Designing a nanobody against a DUF86 domain protein

The site on this DUF86 domain-containing protein from Candidatus Uhrbacteria poses a chemical problem. Its mostly helical surface intermixes acidic, basic and hydrophobic side chains, so a binder must cover greasy patches while accommodating charges of both signs. The binder here is a 118-residue nanobody (VHH).

Target sequence: MENDELYRAHIIEAIERIERFTVGMDYEHFRDDDKTIAAVVRQFEIIGEAVKSLSIEFTRRYPSIPWQSIAGMRDKLIHQYFGVDVREVWHSATVDIPKLKKTLTGE

Starting nanobody: QVQLVETGGGLVQPGGSLKLSCAASGSISSFLAMGWYRQAPGKQRELVATMSYLGMTDSEDSVKGRFTISRDNAKNTVYLQMNSLKPEDTAVYYCNARRSDDGREDYWGQGTQVTVSS

The two are predicted to dock like this:
Amino acid sequence: MENDELYRAHIIEAIERIERFTVGMDYEHFRDDDKTIAAVVRQFEIIGEAVKSLSIEFTRRYPSIPWQSIAGMRDKLIHQYFGVDVREVWHSATVDIPKLKKTLTGE
Amino acid sequence: QVQLVETGGGLVQPGGSLKLSCAASGSISSFLAMGWYRQAPGKQRELVATMSYLGMTDSEDSVKGRFTISRDNAKNTVYLQMNSLKPEDTAVYYCNARRSDDGREDYWGQGTQVTVSS
Repeated sequence: MENDELYRAHIIEAIERIERFTVGMDYEHFRDDDKTIAAVVRQFEIIGEAVKSLSIEFTRRYPSIPWQSIAGMRDKLIHQYFGVDVREVWHSATVDIPKLKKTLTGE
Repeated sequence: QVQLVETGGGLVQPGGSLKLSCAASGSISSFLAMGWYRQAPGKQRELVATMSYLGMTDSEDSVKGRFTISRDNAKNTVYLQMNSLKPEDTAVYYCNARRSDDGREDYWGQGTQVTVSS
């Protein structure tokens, strides 16, 4: 659909913000940086909302991507109350999201 | 402690298929990633495929299109579907699970032999 390209661009922009927010960090420093954690989680929220808006035609072109998990990633990370799992936030920001970007950009 | 048990290895002819299973003794919800490695005789252990806790998958270039990693969360099990097998795929296949990204909480299975020959 024509709007799929808009949402794809929003996803890529959010990923690029995560990259900038985490550049030069390791997990030990990230774990203690509440501002950066909050900023990254906000970008996951944006990504999840954009993924929900993608057409089924678009998502079927990339069957290896866990679209439903990505759409719900905010709820997975935040609704684990008393224990937002910063390990999971870090892993998604540094491992999962780069793979998603590579798939969406062809790189 | 977590135990990982691989099953499904064996002898298969070139072009054949096998499905490996890795059952975890506890909940896999605490792992950041699970995956498969292999080690051929005289070679270093190499990554074959991974799946993150989010379900994002990746595989090594030499097996892309032939091997597929998948997961059954209810059974605490990760699978490796191996198609179009080649003699070069002959190796011991190990299941791996990681609870941290700093390498301190890696768990390994005992391995299952896959032999591809006529």

Every structure and every change in binding described here comes from computation, with no measurement to confirm it. Residues are numbered sequentially along each chain, without an antibody numbering scheme. Each candidate makes one replacement in the nanobody and is compared with the parent, the best design so far.

Candidate 1. Q: In which direction does Tyr53Phe, in CDR2, shift affinity for the target? A: Downward; predicted affinity drops sharply. Tyr53 packs against the target's Lys76, Glu88 and His91, and hydrogen-bonds to Ser92 and the Glu88 backbone. With phenylalanine, no reliable binding pose emerges. Only a hydroxyl has been removed, which suggests that a ring here needs a hydrogen-bonding group.

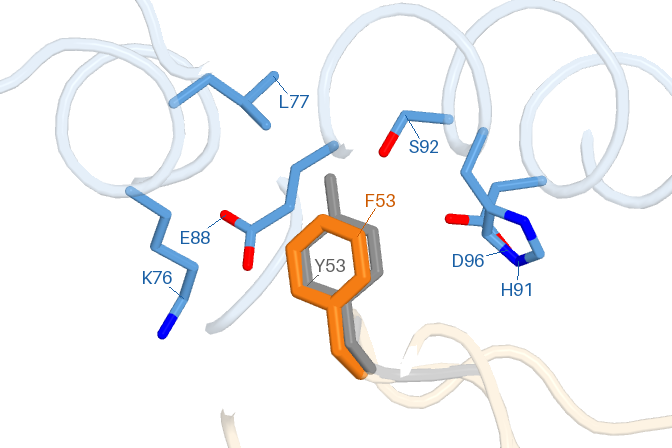
Tyr53Phe near the target's Glu88, His91 and Ser92, with the old side chain gray, the new one orange and target residues blue. Here and below, any dashes link polar atoms that lie close in one sampled model; some don't hold up in repeat predictions, and the text doesn't count them.

Candidate 2. Q: Were the binder to carry Met56Arg in CDR2, how would it fare against the parent? A: Far worse, by prediction. Met56 lies across the target's Pro66, Asp96, Lys99 and Leu100, whereas the arginine variant cannot be placed with confidence. A charged group probably suits the nonpolar proline and leucine poorly.

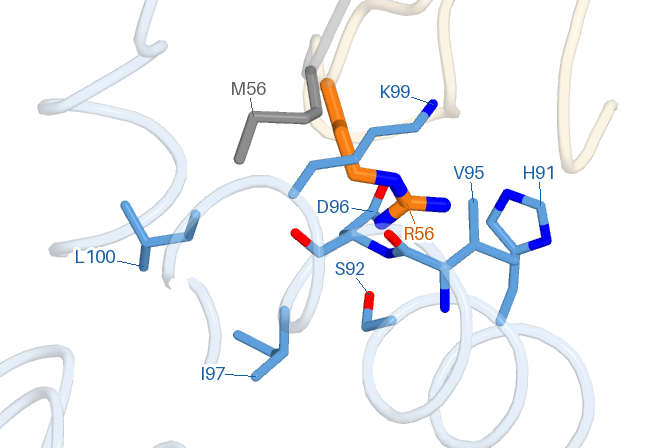
Met56Arg laid onto the parent's pose, near the target's Asp96, Lys99 and Leu100.

Candidate 3. Q: Gain, loss or no change from Ser30Tyr in CDR1? A: A large predicted loss. Ser30 only grazes the target's Arg87. Tyrosine rests against the target's Glu88, but the binder's Arg99 now sits close to the target's Arg87. Repulsion between the two arginines may outweigh the added packing.

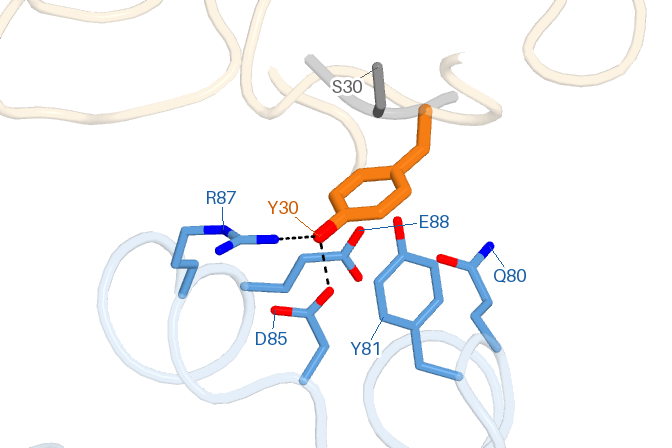
Ser30Tyr near the target's Arg87 and Glu88.

Candidate 4. Q: Is the Asp58Gln variant, altered in CDR2, predicted to bind more strongly? A: No, it appears to bind much more weakly. Asp58 rests against the target's Lys99, and glutamine leaves the complex without a dependable model. The negative charge may complement that lysine, although the replacement also lengthens the side chain.

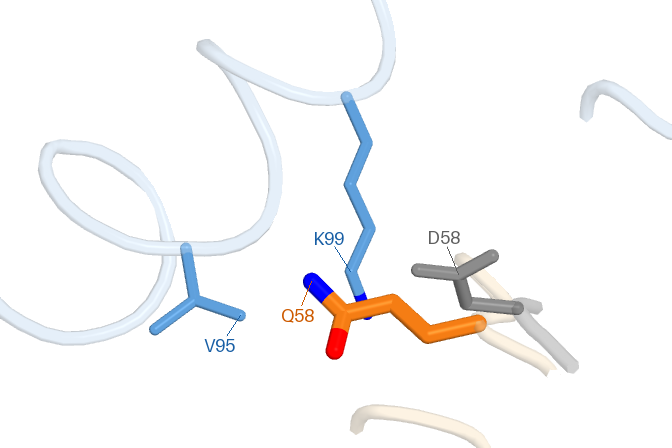
Asp58Gln laid onto the parent's pose, beside the target's Val95 and Lys99.

Candidate 5. Q: Does Ser52Asn, in CDR2, bring about stronger binding than the parent's? A: No, modelled binding weakens greatly. Ser52 hydrogen-bonds to the target's Asp96. Asparagine can also donate hydrogen bonds, yet its binding pose is uncertain. The short reach of the serine hydroxyl probably matters as much as its polarity.

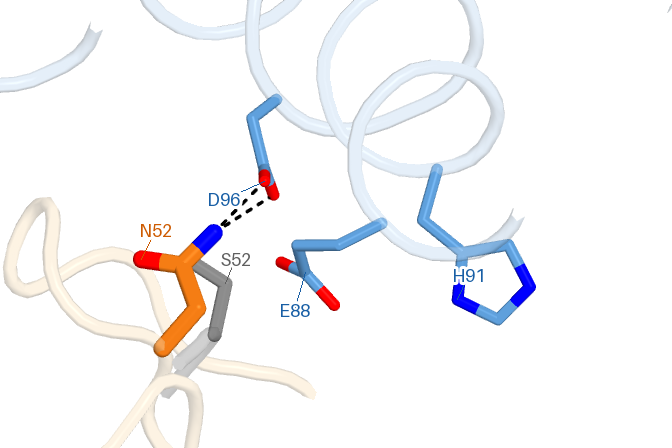
Ser52Asn near the target's Glu88, His91 and Asp96.

Candidate 6. Q: Which way does Tyr53Ile move affinity? A: Downward; predicted affinity drops. Of the tyrosine's contacts, isoleucine keeps only the packing against the target's Lys76. The binder shifts, and its Leu54, Asp58 and Arg99 lose contacts with the target's Ser69, Lys99 and Arg87, respectively. Its Arg98 also approaches the like-charged Arg87. Losing both ring and hydroxyl plausibly loosens the fit, though the contacts do not explain why phenylalanine fares worse still.

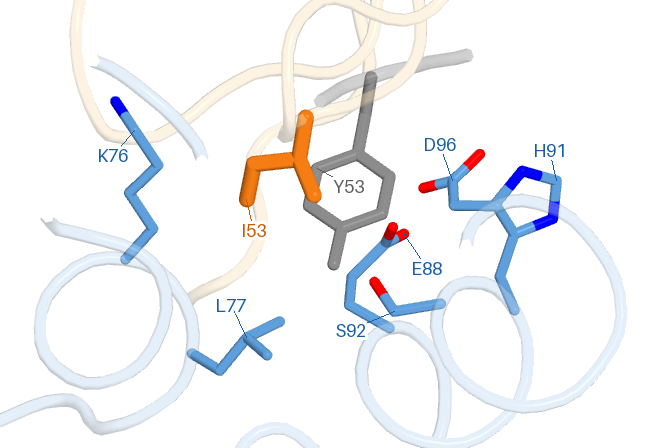
Tyr53Ile near the target's Lys76, Glu88, His91 and Ser92.

Candidate 7. Q: With Tyr53Trp, how would the binder compare with the parent? A: Better, by prediction. Tryptophan keeps the packing against the target's Lys76, Glu88 and His91 and the hydrogen bond to Ser92, and also reaches Leu77. The bond to the Glu88 backbone is absent in this model. The indole seems to offer a broader nonpolar face while retaining a donor, its ring NH. This candidate becomes the parent.

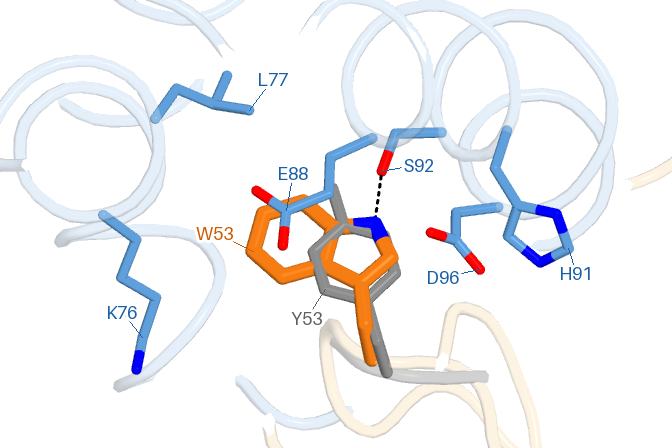
Tyr53Trp near the target's Lys76, Leu77, Glu88, His91 and Ser92.

Candidate 8. Q: Is Gly55Lys, in CDR2, a gain, a loss or neutral? A: A large computed loss. Gly55 just brushes the target's Pro66, and lysine yields no trustworthy pose. So faint a contact explains little, but the loop may need glycine's small size or its freedom of backbone shape.

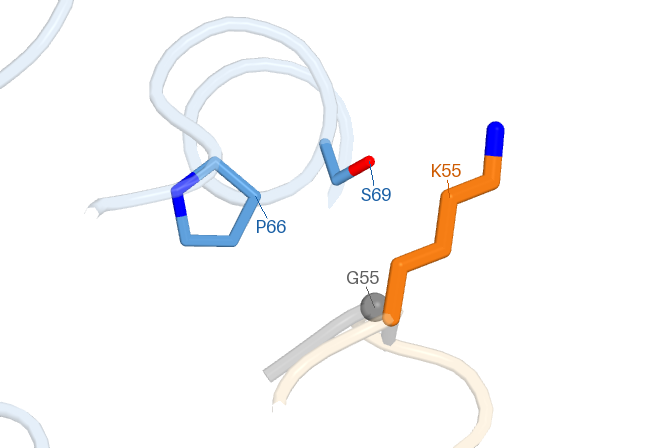
Gly55Lys beside the target's Pro66 and Ser69.

Candidate 9. Q: Is the Asp101Asn variant, altered in CDR3, predicted to bind more strongly? A: Yes, it appears to. Asp101 packs against the target's His91 and hydrogen-bonds to it. Asparagine instead lies against the target's Tyr27 and Trp90 and hydrogen-bonds to the Arg87 backbone. A neutral amide is probably easier to tuck beside aromatic rings than a carboxylate, and it can donate a hydrogen bond. The new parent carries Trp53 and Asn101.

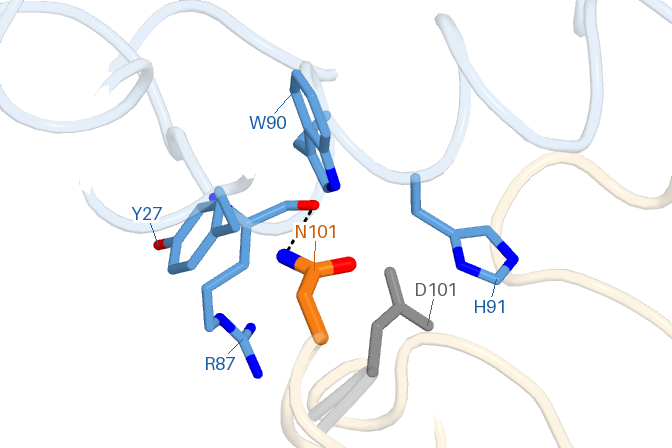
Asp101Asn among the target's Tyr27, Arg87, Trp90 and His91.

Candidate 10. Q: Does Ser52Phe strengthen binding relative to the parent? A: No, predicted binding is far weaker. The serine's hydrogen bond to the target's Asp96 disappears, and the binder adopts a different pose, with phenylalanine against the target's Ser69 and Met73. Together with the asparagine result, this suggests little room at position 52.

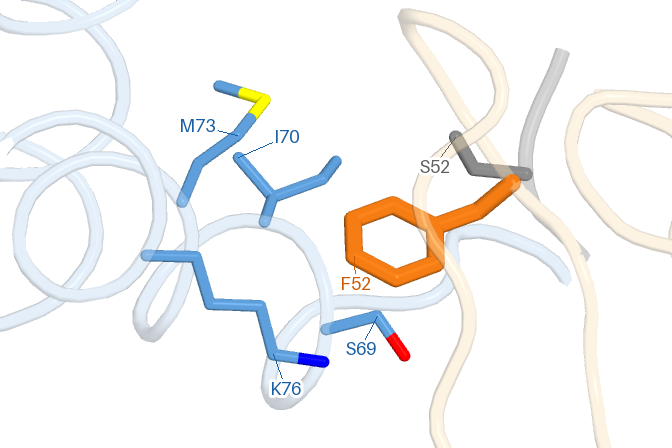
Ser52Phe with the parent laid onto the new pose, near the target's Ser69, Ile70, Met73 and Lys76.

Candidate 11. Q: In which direction does Asn101Ser shift affinity? A: Steeply downward, by prediction. No convincing complex is found with serine. It may be too short to lie against the target's Tyr27 and Trp90 while reaching the Arg87 backbone, as asparagine does. Being neutral and polar seems insufficient.

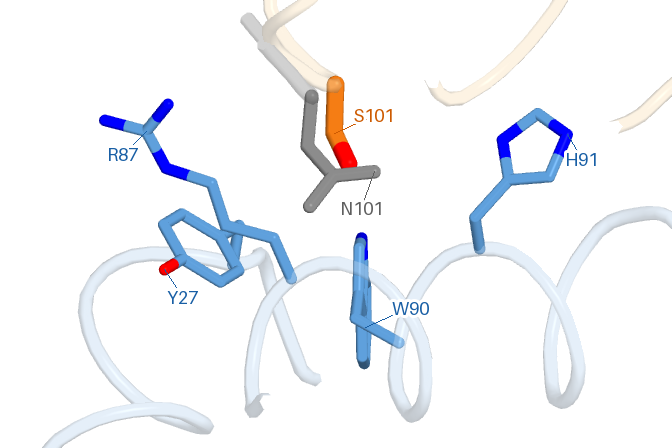
Asn101Ser near the target's Tyr27, Arg87 and Trp90.

Candidate 12. Q: Were the binder to carry Leu54Phe in CDR2, how would it fare? A: It is expected to do far worse than the parent. Leu54 nestles against the target's Ser69, Met73 and Asp96, and its backbone hydrogen-bonds to Ser69. The phenylalanine variant has no reliable pose. Although both side chains are hydrophobic, a rigid ring may not fit the space that leucine fills.

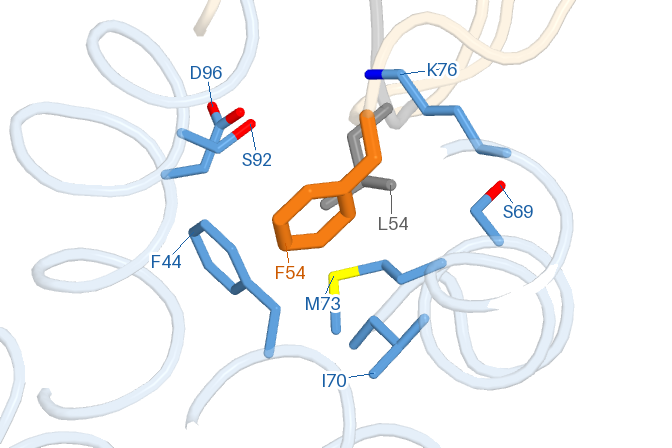
Leu54Phe near the target's Ser69, Ile70, Met73 and Asp96.

Candidate 13. Q: Gain, loss or no change from Ser30Asp? A: A large modelled loss. In the present parent, the Ser30 backbone hydrogen-bonds to the target's Arg87. With aspartate the pose shifts, leaving residue 30 in only glancing contact with the target's Lys99 and parting the binder's Met56 from the target's Ile65. Repulsion from the target's Glu88 is a plausible cause.

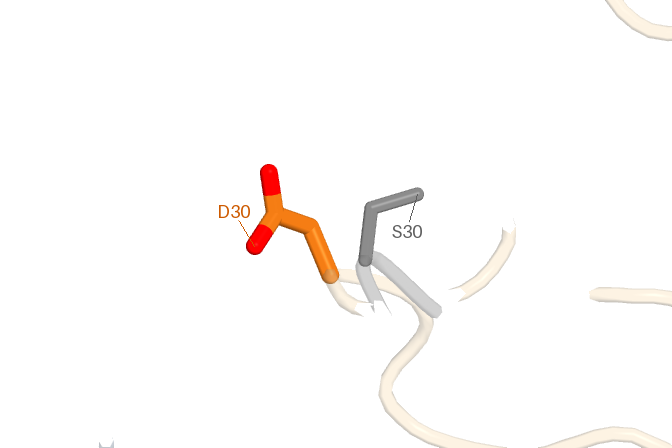
Ser30Asp with the parent laid onto the new pose, where no target residue is close enough to be drawn.

Candidate 14. Q: Is the Leu32Arg variant, altered in CDR1, predicted to bind more strongly? A: No, it appears far weaker. Leu32 packs against the target's Arg87, Glu88 and His91, while the arginine variant cannot be positioned reliably. Leucine probably covers the nonpolar parts of these residues, where arginine would add length and a positive charge beside Arg87.

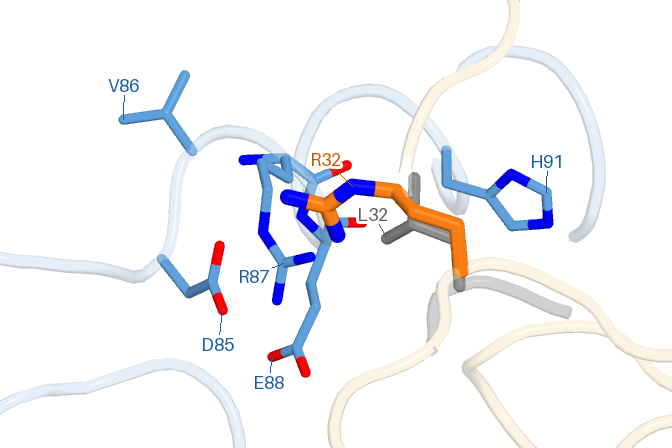
Leu32Arg laid onto the parent's pose, near the target's Arg87, Glu88 and His91.

Candidate 15. Q: Does Leu54Tyr bring about stronger binding? A: No, computed binding weakens greatly. Leucine's fit against the target's Ser69, Met73 and Asp96 gives way to an uncertain pose. Rings with and without a hydroxyl fare alike, which points to size or shape as the obstacle.

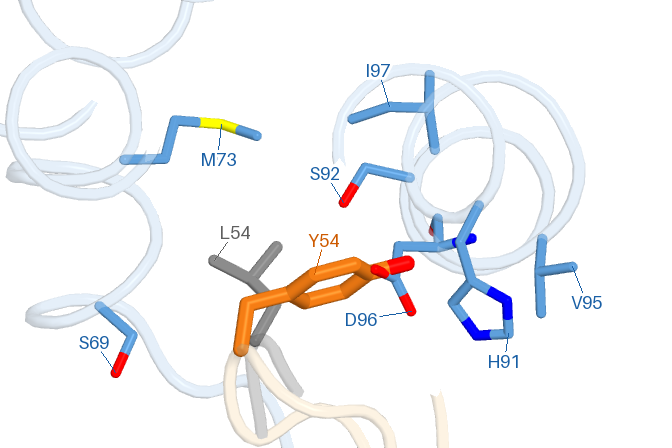
Leu54Tyr laid onto the parent's pose, near the target's Ser69, Met73 and Asp96.

Candidate 16. Q: Which way does Leu54Met move affinity? A: Downward; predicted affinity drops, though less than with either ring. Methionine still packs against the target's Met73 and Asp96 but loses both the packing and the backbone hydrogen bond with Ser69. The binder's Met56 also loses touch with the target's Ile65. A flexible chain apparently fits, but may seat the loop less well than branched leucine.

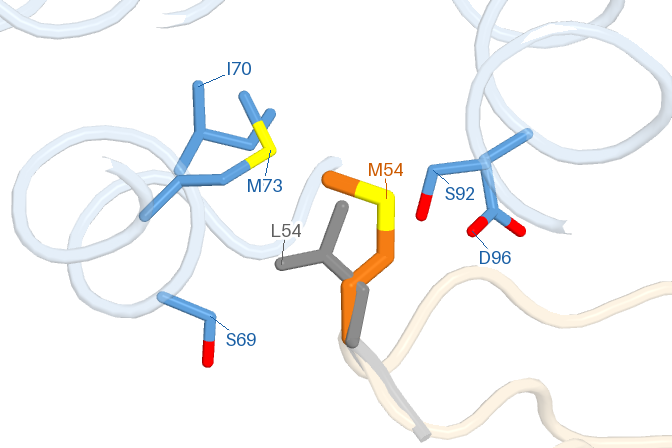
Leu54Met near the target's Ser69, Met73 and Asp96.

Candidate 17. Q: With Gly55Met, how would the binder compare with the parent? A: Far worse, by prediction. Glycine's light touch on the target's Pro66 gives way to a complex that cannot be modelled confidently. Since neutral methionine fares like charged lysine, the likelier trouble is added bulk or a constrained backbone.

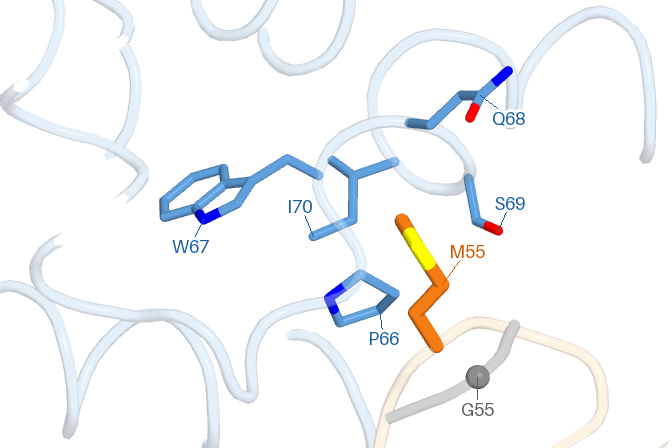
Gly55Met laid onto the parent's pose, near the target's Pro66, Gln68 and Ser69.

Candidate 18. Q: Is Ser30Arg a gain, a loss or neutral? A: A predicted gain. Residue 30 keeps its backbone hydrogen bond to the target's Arg87, and arginine adds a salt bridge with Glu88 and a hydrogen bond to the Lys76 backbone. The binder's Leu54 now also reaches the target's Ile70. A long, positive side chain seems to answer Glu88 in a way that tyrosine and aspartate cannot. This candidate becomes the parent.

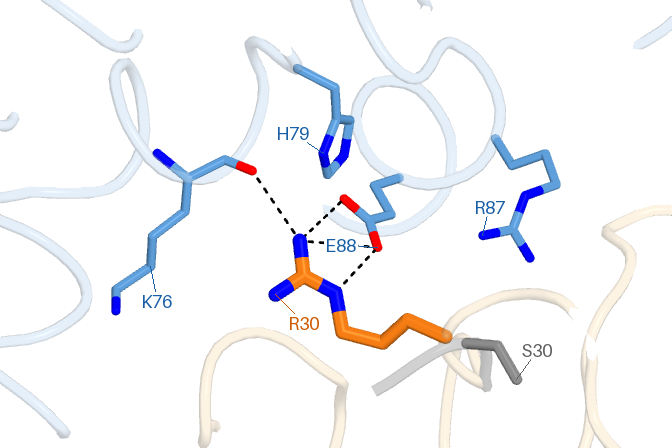
Ser30Arg near the target's Lys76, Arg87 and Glu88.

Candidate 19. Q: Is the Met56Glu variant predicted to bind more strongly? A: No, it appears much weaker. In this parent Met56 covers the target's Ile65, Pro66, Asp96, Lys99 and Leu100, and glutamate produces no dependable pose. With charges of both signs disfavored, this patch probably calls for a nonpolar side chain.

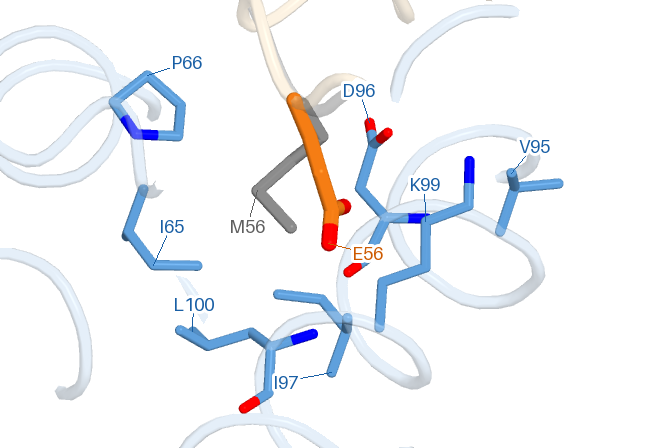
Met56Glu laid onto the parent's pose, near the target's Ile65, Pro66, Asp96, Lys99 and Leu100.

The best design overall is candidate 18, which combines Ser30Arg, Tyr53Trp and Asp101Asn. It is predicted to bind far better than the starting nanobody, and its interface is modelled with confidence.

Final nanobody: QVQLVETGGGLVQPGGSLKLSCAASGSISRFLAMGWYRQAPGKQRELVATMSWLGMTDSEDSVKGRFTISRDNAKNTVYLQMNSLKPEDTAVYYCNARRSNDGREDYWGQGTQVTVSS

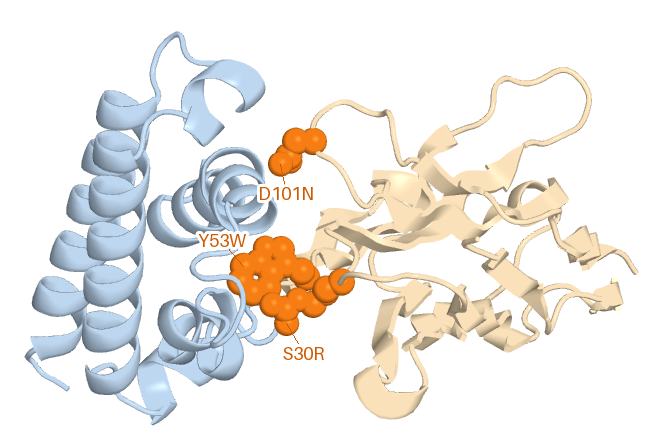
The final complex, with the target pale blue, the binder pale orange and the side chains that differ from the start as orange spheres.

What does this target want from a binder? The predictions favor a closely fitted CDR2. At binder position 53 they prefer a broad aromatic ring with a hydrogen-bond donor: tryptophan packs against the target's Lys76, Leu77 and Glu88 and, in the final model, bonds to both Ser92 and the Glu88 backbone. Around it they favor a small hydroxyl at 52 for the target's Asp96, leucine at 54 against Ser69, Ile70 and Met73, and glycine at 55. Methionine at 56 suits the target's Ile65, Pro66 and Leu100, and aspartate at 58 suits its Lys99.

In the other loops, the predictions favor arginine at 30 to pair with the target's Glu88, leucine at 32 against Arg87, Glu88 and His91, and a neutral amide at 101 beside Tyr27 and Trp90. The backbone of the binder's Arg99 also hydrogen-bonds to the target's Arg87, though that position is untested.

The predictions disfavor enlarging 52 or 55, putting a ring or methionine at 54, and stripping the donor from 53. They also weigh against either charge at 56, arginine at 32, glutamine at 58, aspartate or tyrosine at 30, and shortening 101 to serine.